Client: This site on a DUF192 domain-containing protein from Myxococcia is made of loops, with leucines and a tryptophan lying among charged and polar groups. How does a binder cover the greasy parts while satisfying their polar neighbours?

The target is: MSGARAVALLAAALACASPKAPEPARPAARVIVETAAGASHAVRVEVARDEASRTRGLMERSSLAADAGMLFVFDESDVHTFWMRNTLIPLDMIFVDDAGRVVGVVERAEPLTLSPRDVGVPSRYVLEVNGGWAAAHGVKAGDRVRFENVLY

The starting minibinder, 65 residues long, is: QSLDFLTPAQQKQVKDYEKEQKALLKELQKALGKGSAAEIKKARDKMDAVDERNAELLAIFAANQ

The predicted pose of the binder on its target:
């Protein structure tokens, strides 16, 4: 029976030390997409910086919040390719160069498909969001991104 | 550009893999809608088994990082 854990946590959440000022959490990582039309859209991201996290990506997620995504950070600018192995939801892939410019978008990559996706030009970052997000927000090649709490 | 780096036999394996996984995704989506933990696990286990049977094919794609 697993109910005992919840009880202890509720009592301990009082943390018999007073409810303390929360220990400063790491600020949430965000990608701000700025379109040529003048719109600005924030995406709260998990950051995939190492090979293991980049390989895992958004695999096995059954949903992704409307304003959430994953930012892939590569060590080198290159023509990176992506697949949809074990990926259960459609994704948009927004490819971004060293200078923070969107260089291409793959829209609505189909779940569970293996064909490599790329945009044929070098990128340093890739932002993955729900399929349809880029179109709904007017995001295209030539747009810019800013990073918050990504590049330590 | 798509799958040209694969042999024709491997390209057929990809198509068969994707068809099988898409059918299982429909099964998983139904189980998620019902909230049935047993049916969710069953669908995920079937999808894992498909990956296991295709491990060599999948390794080809993983090497392209």
């Amino acid at each position: 029976m697993s109910g005992a854990r919840a009880v202890a946590l509720l009592a301990a959440a009082l943390a018999c030390a007073s409810p303390k000022a929360p220990e400063p959490a790491r600020p949430a990582a965000r990608v701000i997409v700025e379109t040529a039309a003048g719109a600005s859209h924030a995406v709260r991201v998990e950051v995939a910086r190492d090979e293991a996290s980049r390989t895992r990506g958004l695999m096995e997620r059954s949903s992704l919040a409307a304003d959430a995504g994953m930012l892939f950070v590569f060590d080198e600018s290159d023509v990176h390719t992506f697949w949809m192995r074990n990926t259960l939801i459609p994704l948009d892939m927004i490819f971004v160069d060293d200078a923070g410019r969107v260089v291409g978008v793959v829209e609505r990559a189909e779940p569970l498909t293996l064909s490599p996706r790329d945009v044929g030009v070098p990128s340093r970052y890739v932002l993955e969001v729900n399929g349809g997000w880029a179109a709904a927000h007017g995001v295209k090649a030539g747009d810019r991104v800013r990073f918050e709490n990504v590049l330590y | 550009q798509s799958l040209d780096f694969l042999t024709p036999a491997q390209q057929k394996q990809v198509k068969d893999y994707e068809k099988e996984q898409k059918a299982l995704l429909k099964e998983l989506q139904k189980a998620l809608g019902k909230g049935s933990a047993a049916e969710i696990k069953k669908a995920r286990d079937k999808m894992d088994a498909v990956d296991e049977r295709n491990a060599e094919l999948l390794a080809i794609f993983a090497a392209n990082q």

Consultant: It sets two helices against those loops, and it is our first working design, the standard each mutant must beat. Every structure and binding change here is a computational prediction, not an observation.

Client: Take D51Y with L58R, in helix 2. Binder Asp51 forms a salt bridge with target Arg85 and a hydrogen bond to Asn86, while binder Leu58 rests against target Arg85 and Leu114. Does this mutant gain affinity?

Consultant: No, predicted affinity falls sharply. No reliable bound arrangement emerges, but the pair plausibly creates repulsion by removing a negative charge and adding a positive one beside target Arg85.

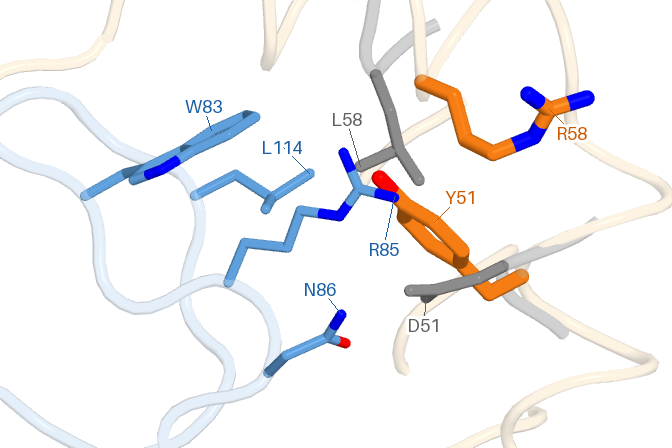
D51Y and L58R near target Trp83, Arg85, Asn86 and Leu114, with old side chains gray, new ones orange and target residues blue. Throughout, dashed lines are the polar contacts of just the one model drawn; the description keeps to bonds found in a majority of the models.

Client: In helix 1, Glu18 touches target Thr113 and hydrogen-bonds to the Leu114 backbone, and binder Gln21 lies against target Leu112. Tell me if E18M with Q21Y compromises binding.

Consultant: Yes, predicted binding is badly compromised, with no dependable placement. Methionine cannot replace that hydrogen bond and tyrosine adds bulk, so either could be responsible.

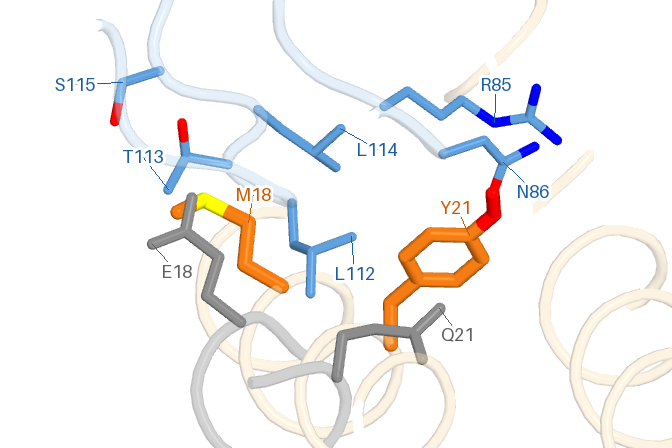
E18M and Q21Y near target Leu112, Thr113 and Leu114.

Client: Binder Gln1 grazes target Asp118, and binder Asp51 holds target Arg85 and Asn86. True or false: Q1S with D51N would outperform the working design.

Consultant: True, it is predicted to bind better, and both replacements enter the working design. Ser1 has no steady contact. Asn51 gives up the salt bridge but keeps the hydrogen bond to target Asn86, while binder Arg44 gains a salt bridge with target Glu60. A neutral amide apparently suffices at 51, though neither replacement can take sole credit.

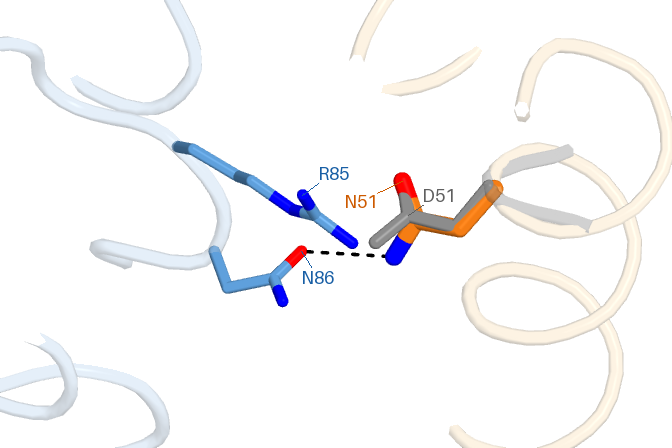
D51N beside target Arg85 and Asn86.

Client: Binder Lys22, in helix 1, forms a salt bridge with target Glu110, and Phe61, in helix 2, covers target Trp83 and Leu114. Will the target be bound less tightly after K22I and F61M?

Consultant: Yes, far less tightly in the prediction, and the binder sits differently. Ile22 has no lasting contact, while Met61 touches target Trp83 and Arg85, hydrogen-bonding to the latter through its own backbone. Losing both the charge pair and some cover for target Leu114 probably hurts.

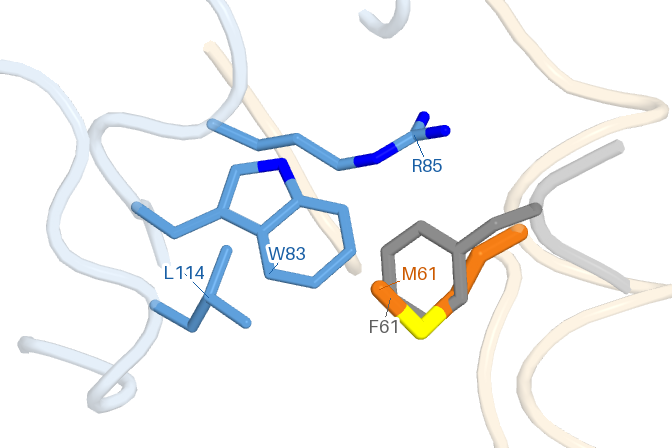
F61M near target Trp83, Arg85 and Leu114.

Client: Leu3, in the binder's opening loop, leans on target Ser115, and binder Phe61 on target Trp83 and Leu114. Is L3M with F61A a gain-of-affinity pair?

Consultant: No, it greatly reduces computed affinity. The binder shifts, with Met3 against target Thr81, Phe82, Trp83 and Pro116, and a backbone-to-backbone hydrogen bond to Thr81. Binder Ala61 reaches only target Arg85. The new loop contacts apparently cannot make up for a large hydrophobic side chain at 61.

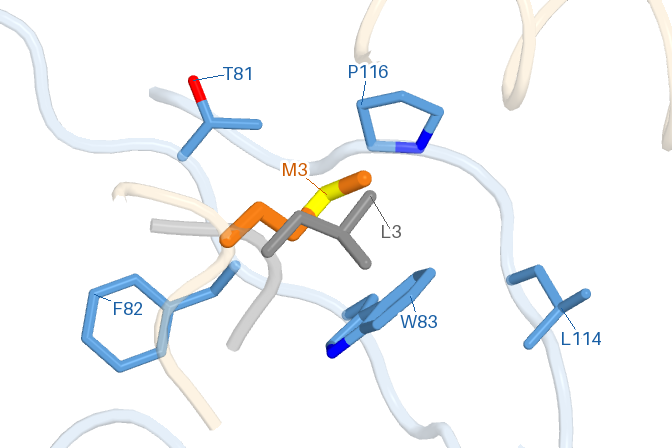
L3M near target Thr81, Phe82, Trp83 and Pro116.

Client: L3K and K22E change the binder residues touching target Ser115 and Glu110, respectively. Tell me if they compromise binding.

Consultant: Yes, modelled binding is weaker. Lys3 has no steady partner and Glu22 only brushes target Leu112. Binder Phe5 and Val14 lose target Pro116 and Leu114, although binder Gln65 gains target Trp83. Reversing the charge that paired with target Glu110 is a likely cause.

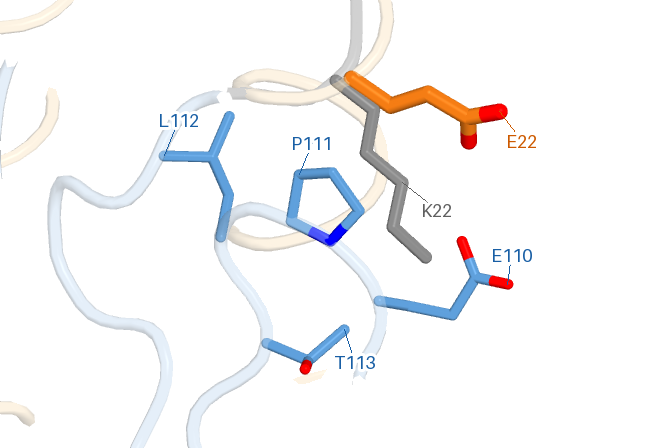
K22E near target Glu110 and Leu112.

Client: Arg44, in helix 2, holds target Glu60 by a salt bridge and a hydrogen bond to its backbone. Binder Phe61 still covers target Trp83 and Leu114. True or false: R44E with F61Y would bind better than the working design.

Consultant: False, it is expected to do far worse, and no convincing complex forms. Glu44 may repel target Glu60, and the tyrosine hydroxyl may be costly to bury on a greasy patch.

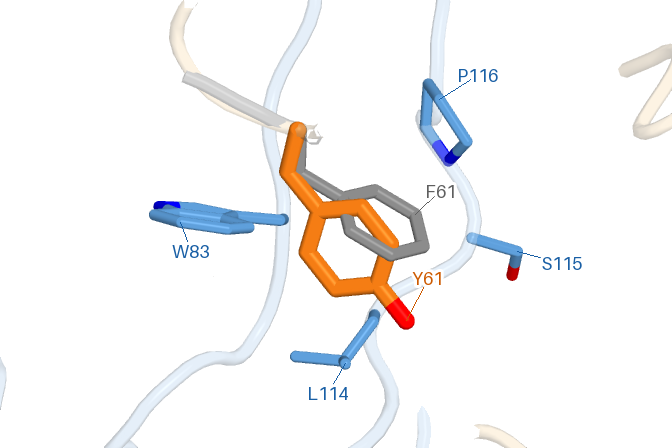
F61Y near target Trp83 and Leu114.

Client: Binder Leu58 meets target Arg85 and Leu114, and the binder's terminal Gln65 now hydrogen-bonds to target Thr81. Is the target held less tightly after L58E and Q65T?

Consultant: Yes, much less tightly by prediction, with no trustworthy placement. Glutamate might seem a match for target Arg85, but it probably suits Leu114 poorly. The shorter threonine may also fail to reach target Thr81.

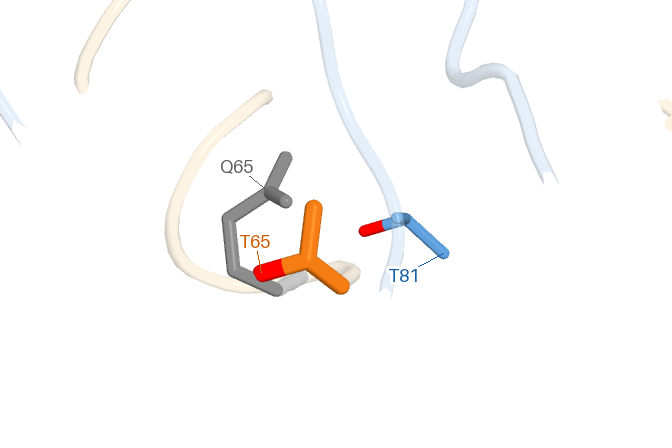
Q65T beside target Thr81.

Client: In helix 1, Val14 sits against target Leu114, while binder Gln29 skims target Leu88. Does V14I with Q29K gain affinity?

Consultant: No, predicted affinity drops steeply, and the binder's position is uncertain. One extra carbon could crowd target Leu114, but the contacts don't settle why such modest replacements cost so much.

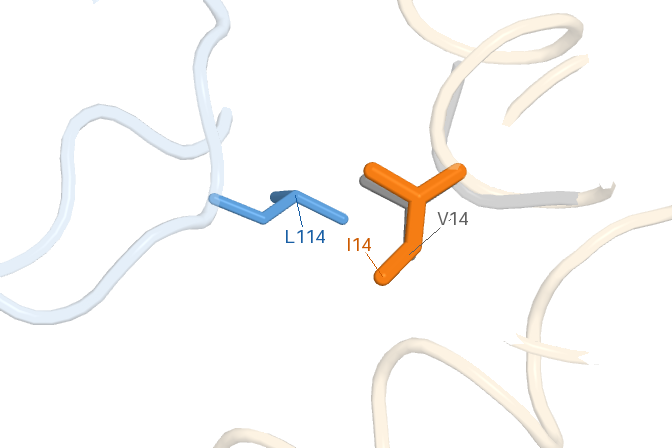
V14I beside target Leu114.

Client: In the binder's opening loop, Ser2 lightly touches target Ser115 and Pro116, and binder Asp4 has no steady contact. Tell me if S2N with D4S compromises binding.

Consultant: No, predicted binding is essentially intact, though a tie is not carried forward. Neither new residue engages the target steadily. Binder Leu25 loses target Pro111, and binder Arg44 loses its salt bridge with target Glu60, suggesting that those particular contacts are dispensable.

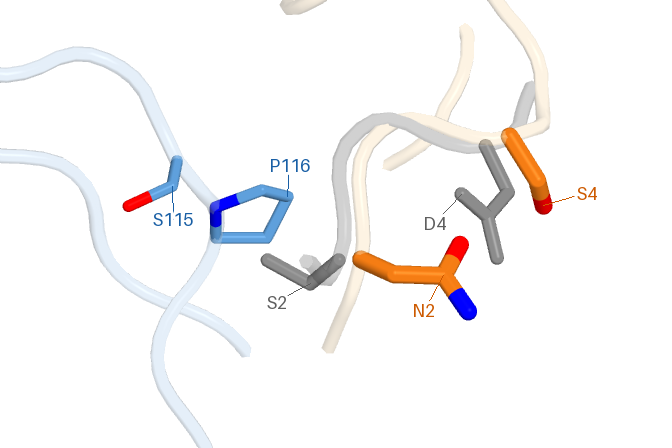
S2N and D4S near target Ser115 and Pro116.

Client: Tyr17, in helix 1, lies on target Leu114, and binder Ser2 grazes target Ser115 and Pro116. True or false: S2V with Y17I would outperform the working design.

Consultant: False, it is predicted to underperform badly, without a clear binding mode. Since position 2 tolerates asparagine, suspicion falls on Ile17, which may not cover target Leu114 as a broad ring does.

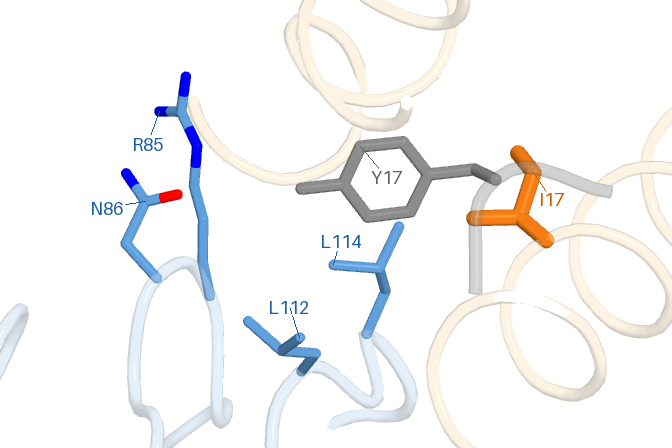
Y17I near target Arg85, Asn86, Leu112 and Leu114.

Client: Binder Leu3 touches target Ser115, and Asp48, in helix 2, sits near the like charge of target Glu60. Will binding be looser after L3E and D48E?

Consultant: No, it is computed to be about equally tight, and the working design stays. Glu3 just brushes target Ser115, Glu48 has no steady contact, and binder Val14 loses target Leu114. Eased repulsion might offset lost packing, or both positions may matter little.

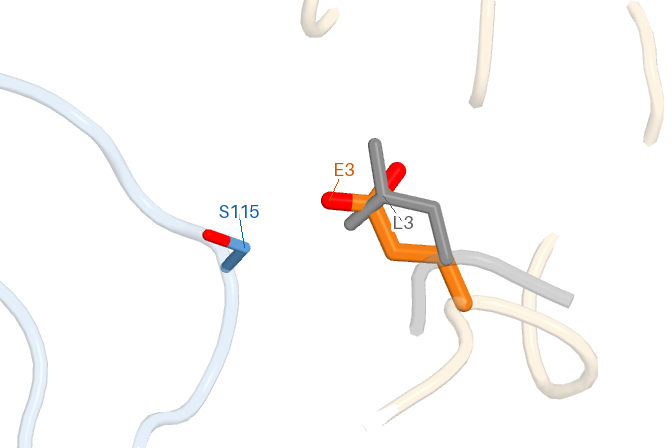
L3E beside target Ser115.

Client: Y17F and D48Y alter the ring on target Leu114 and the acid near target Glu60. Is that a gain-of-affinity combination?

Consultant: No, modelled affinity is far lower, and no credible complex results. Phenylalanine keeps the ring, so either the hydroxyl at 17 matters or tyrosine is too bulky at 48. This mutant cannot separate the two.

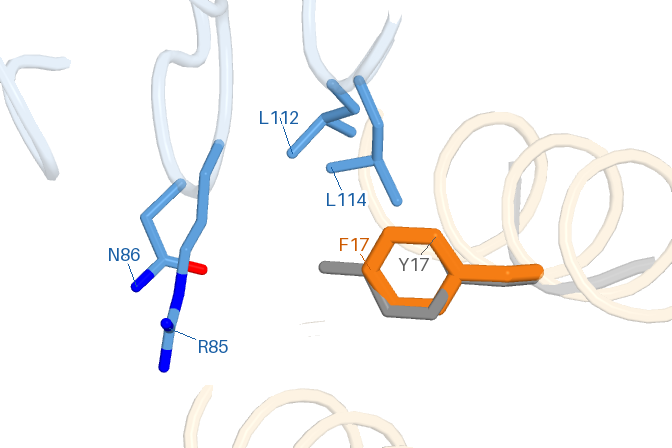
Y17F near target Arg85, Asn86, Leu112 and Leu114.

Client: Binder Arg44 grips target Glu60, and binder Leu58 contacts target Arg85 and Leu114. Tell me if R44N with L58I compromises binding.

Consultant: Yes, severely in the prediction, which leaves the placement unresolved. Asparagine probably lacks the reach for target Glu60. Isoleucine remains hydrophobic but branches nearer the backbone, so shape may count at 58 too.

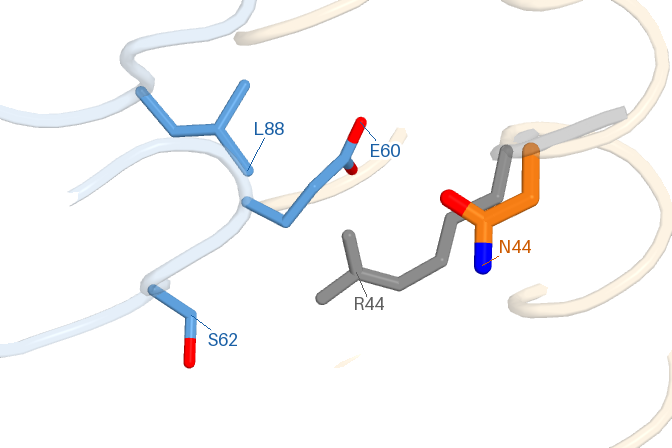
R44N near target Glu60, Ser62 and Leu88.

Client: Binder Glu18 meets target Thr113 and the Leu114 backbone, while binder Phe61 meets target Trp83 and Leu114. True or false: E18F with F61G would beat the working design.

Consultant: False, its expected binding is far poorer, with no reliable fit. Phenylalanine cannot make the side-chain hydrogen bond, and glycine removes the packing at 61 and may loosen the helix.

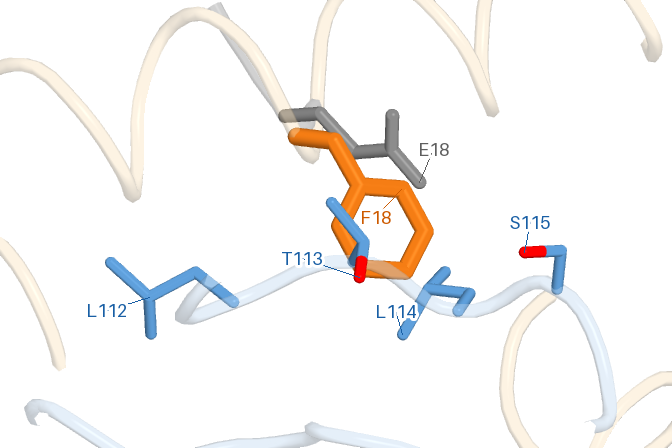
E18F near target Thr113 and Leu114.

Client: Leu32, in helix 1, only skims target Ser62, and binder Phe61 rests on target Trp83 and Leu114. Will the target be bound less tightly after L32E and F61I?

Consultant: No, more tightly by prediction, so both join Q1S and D51N in the working design. Glu32 hydrogen-bonds to target Ser62, and Ile61 keeps both hydrophobic partners. Binder Arg44 trades its salt bridge for a hydrogen bond to target Ser62, binder Ala62 gains target Trp83, and binder Leu3 takes over from Phe5 on target Pro116. Added polar bonding with preserved hydrophobic cover may explain the gain, but neither replacement is isolated.

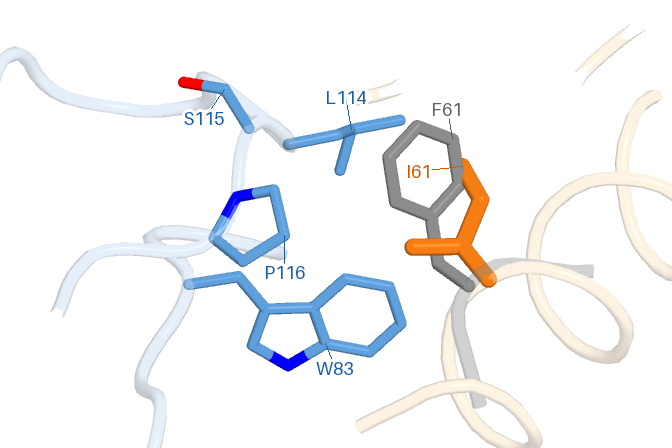
F61I near target Trp83, Leu114 and Pro116.

Client: Binder Ser1 now touches target Pro116 and hydrogen-bonds to Asp118, and binder Gln21 lies on target Leu112. Does S1D with Q21M gain affinity?

Consultant: No, predicted affinity is about unchanged, and neither is kept. Asp1 merely grazes target Ser115, while Met21 maintains the contact with target Leu112. A flexible chain of similar size seems adequate at 21.

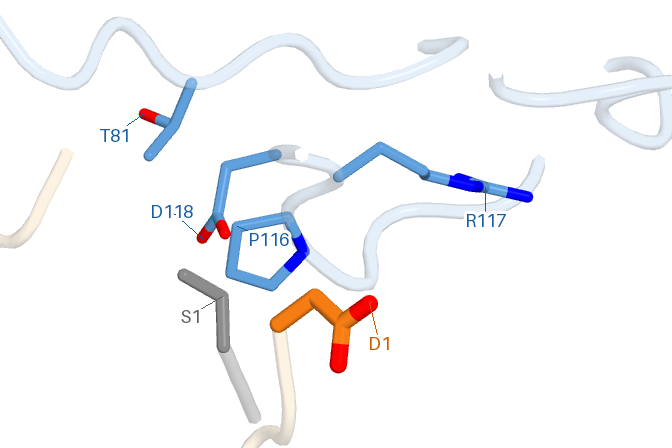
S1D near target Pro116, Arg117 and Asp118.

Client: Binder Gln21 touches target Leu112, and Ala62, in helix 2, touches target Trp83. Tell me if Q21Y with A62M compromises binding.

Consultant: Yes, computed binding suffers greatly. Tyr21 keeps target Leu112 and hydrogen-bonds to Asn86, and Met62 touches target Thr55 and Trp83, but binder Met47 loses target Leu112. The larger side chains may disturb the surrounding fit, although the contacts hardly explain so large a loss.

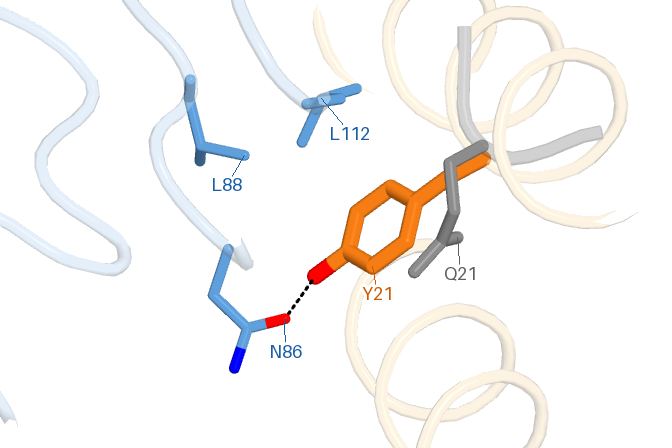
Q21Y near target Asn86, Leu88 and Leu112.

Client: Binder Glu18 engages target Thr113 and the Leu114 backbone, and binder Gln21 target Leu112. True or false: E18W with Q21Y would outperform the working design.

Consultant: False, it is predicted to fall far short, with no settled bound structure. Two large rings probably crowd this loop. Every mutant replacing Glu18 or introducing Tyr21 fares badly, though always with a second replacement present.

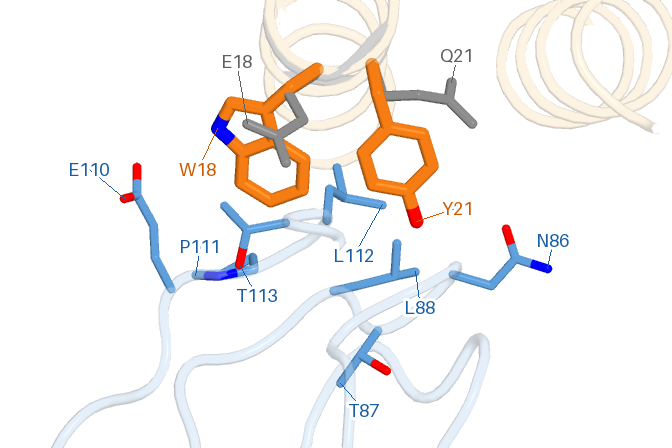
E18W and Q21Y near target Asn86, Glu110, Leu112 and Thr113.

Client: Which design ranks highest overall?

Consultant: The one carrying Q1S, L32E, D51N and F61I. It is predicted to bind far better than the start, with a confidently modelled interface.

Its sequence is: SSLDFLTPAQQKQVKDYEKEQKALLKELQKAEGKGSAAEIKKARDKMDAVNERNAELLAIIAANQ

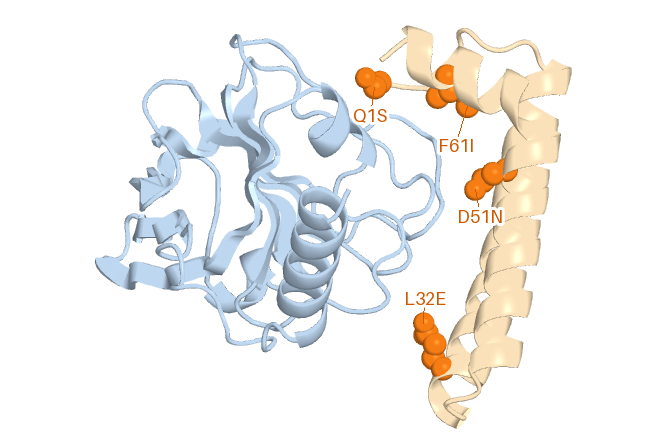
The whole final complex, with the target pale blue, the binder pale orange and side chains that differ from the start as orange spheres.

Client: What does this target want from a binder?

Consultant: The predictions favor closely fitted hydrophobic cover. Binder Val14, Tyr17, Leu58 and Ile61 surround target Leu114. Binder Gln21, Leu25 and Met47 meet target Leu112, and binder Ile61, Ala62 and Gln65 meet target Trp83. Isoleucine or phenylalanine suits position 61, and a flexible glutamine or methionine suits 21.

Around that core, they favor polar partners: binder Glu18 for the target's Leu114 backbone, Lys22 for target Glu110, Asn51 for target Asn86, and Glu32 and Arg44 for target Ser62, with the arginine also reaching the target's Glu60 backbone. The binder's first few residues are more forgiving.

Because the replacements come in pairs, individual blame is an inference. Still, the predictions argue against large rings at 18 and 21, charge at 58, tiny side chains at 61, and losing the long basic side chains at 22 and 44. Even conservative replacements around target Leu114 deserve caution.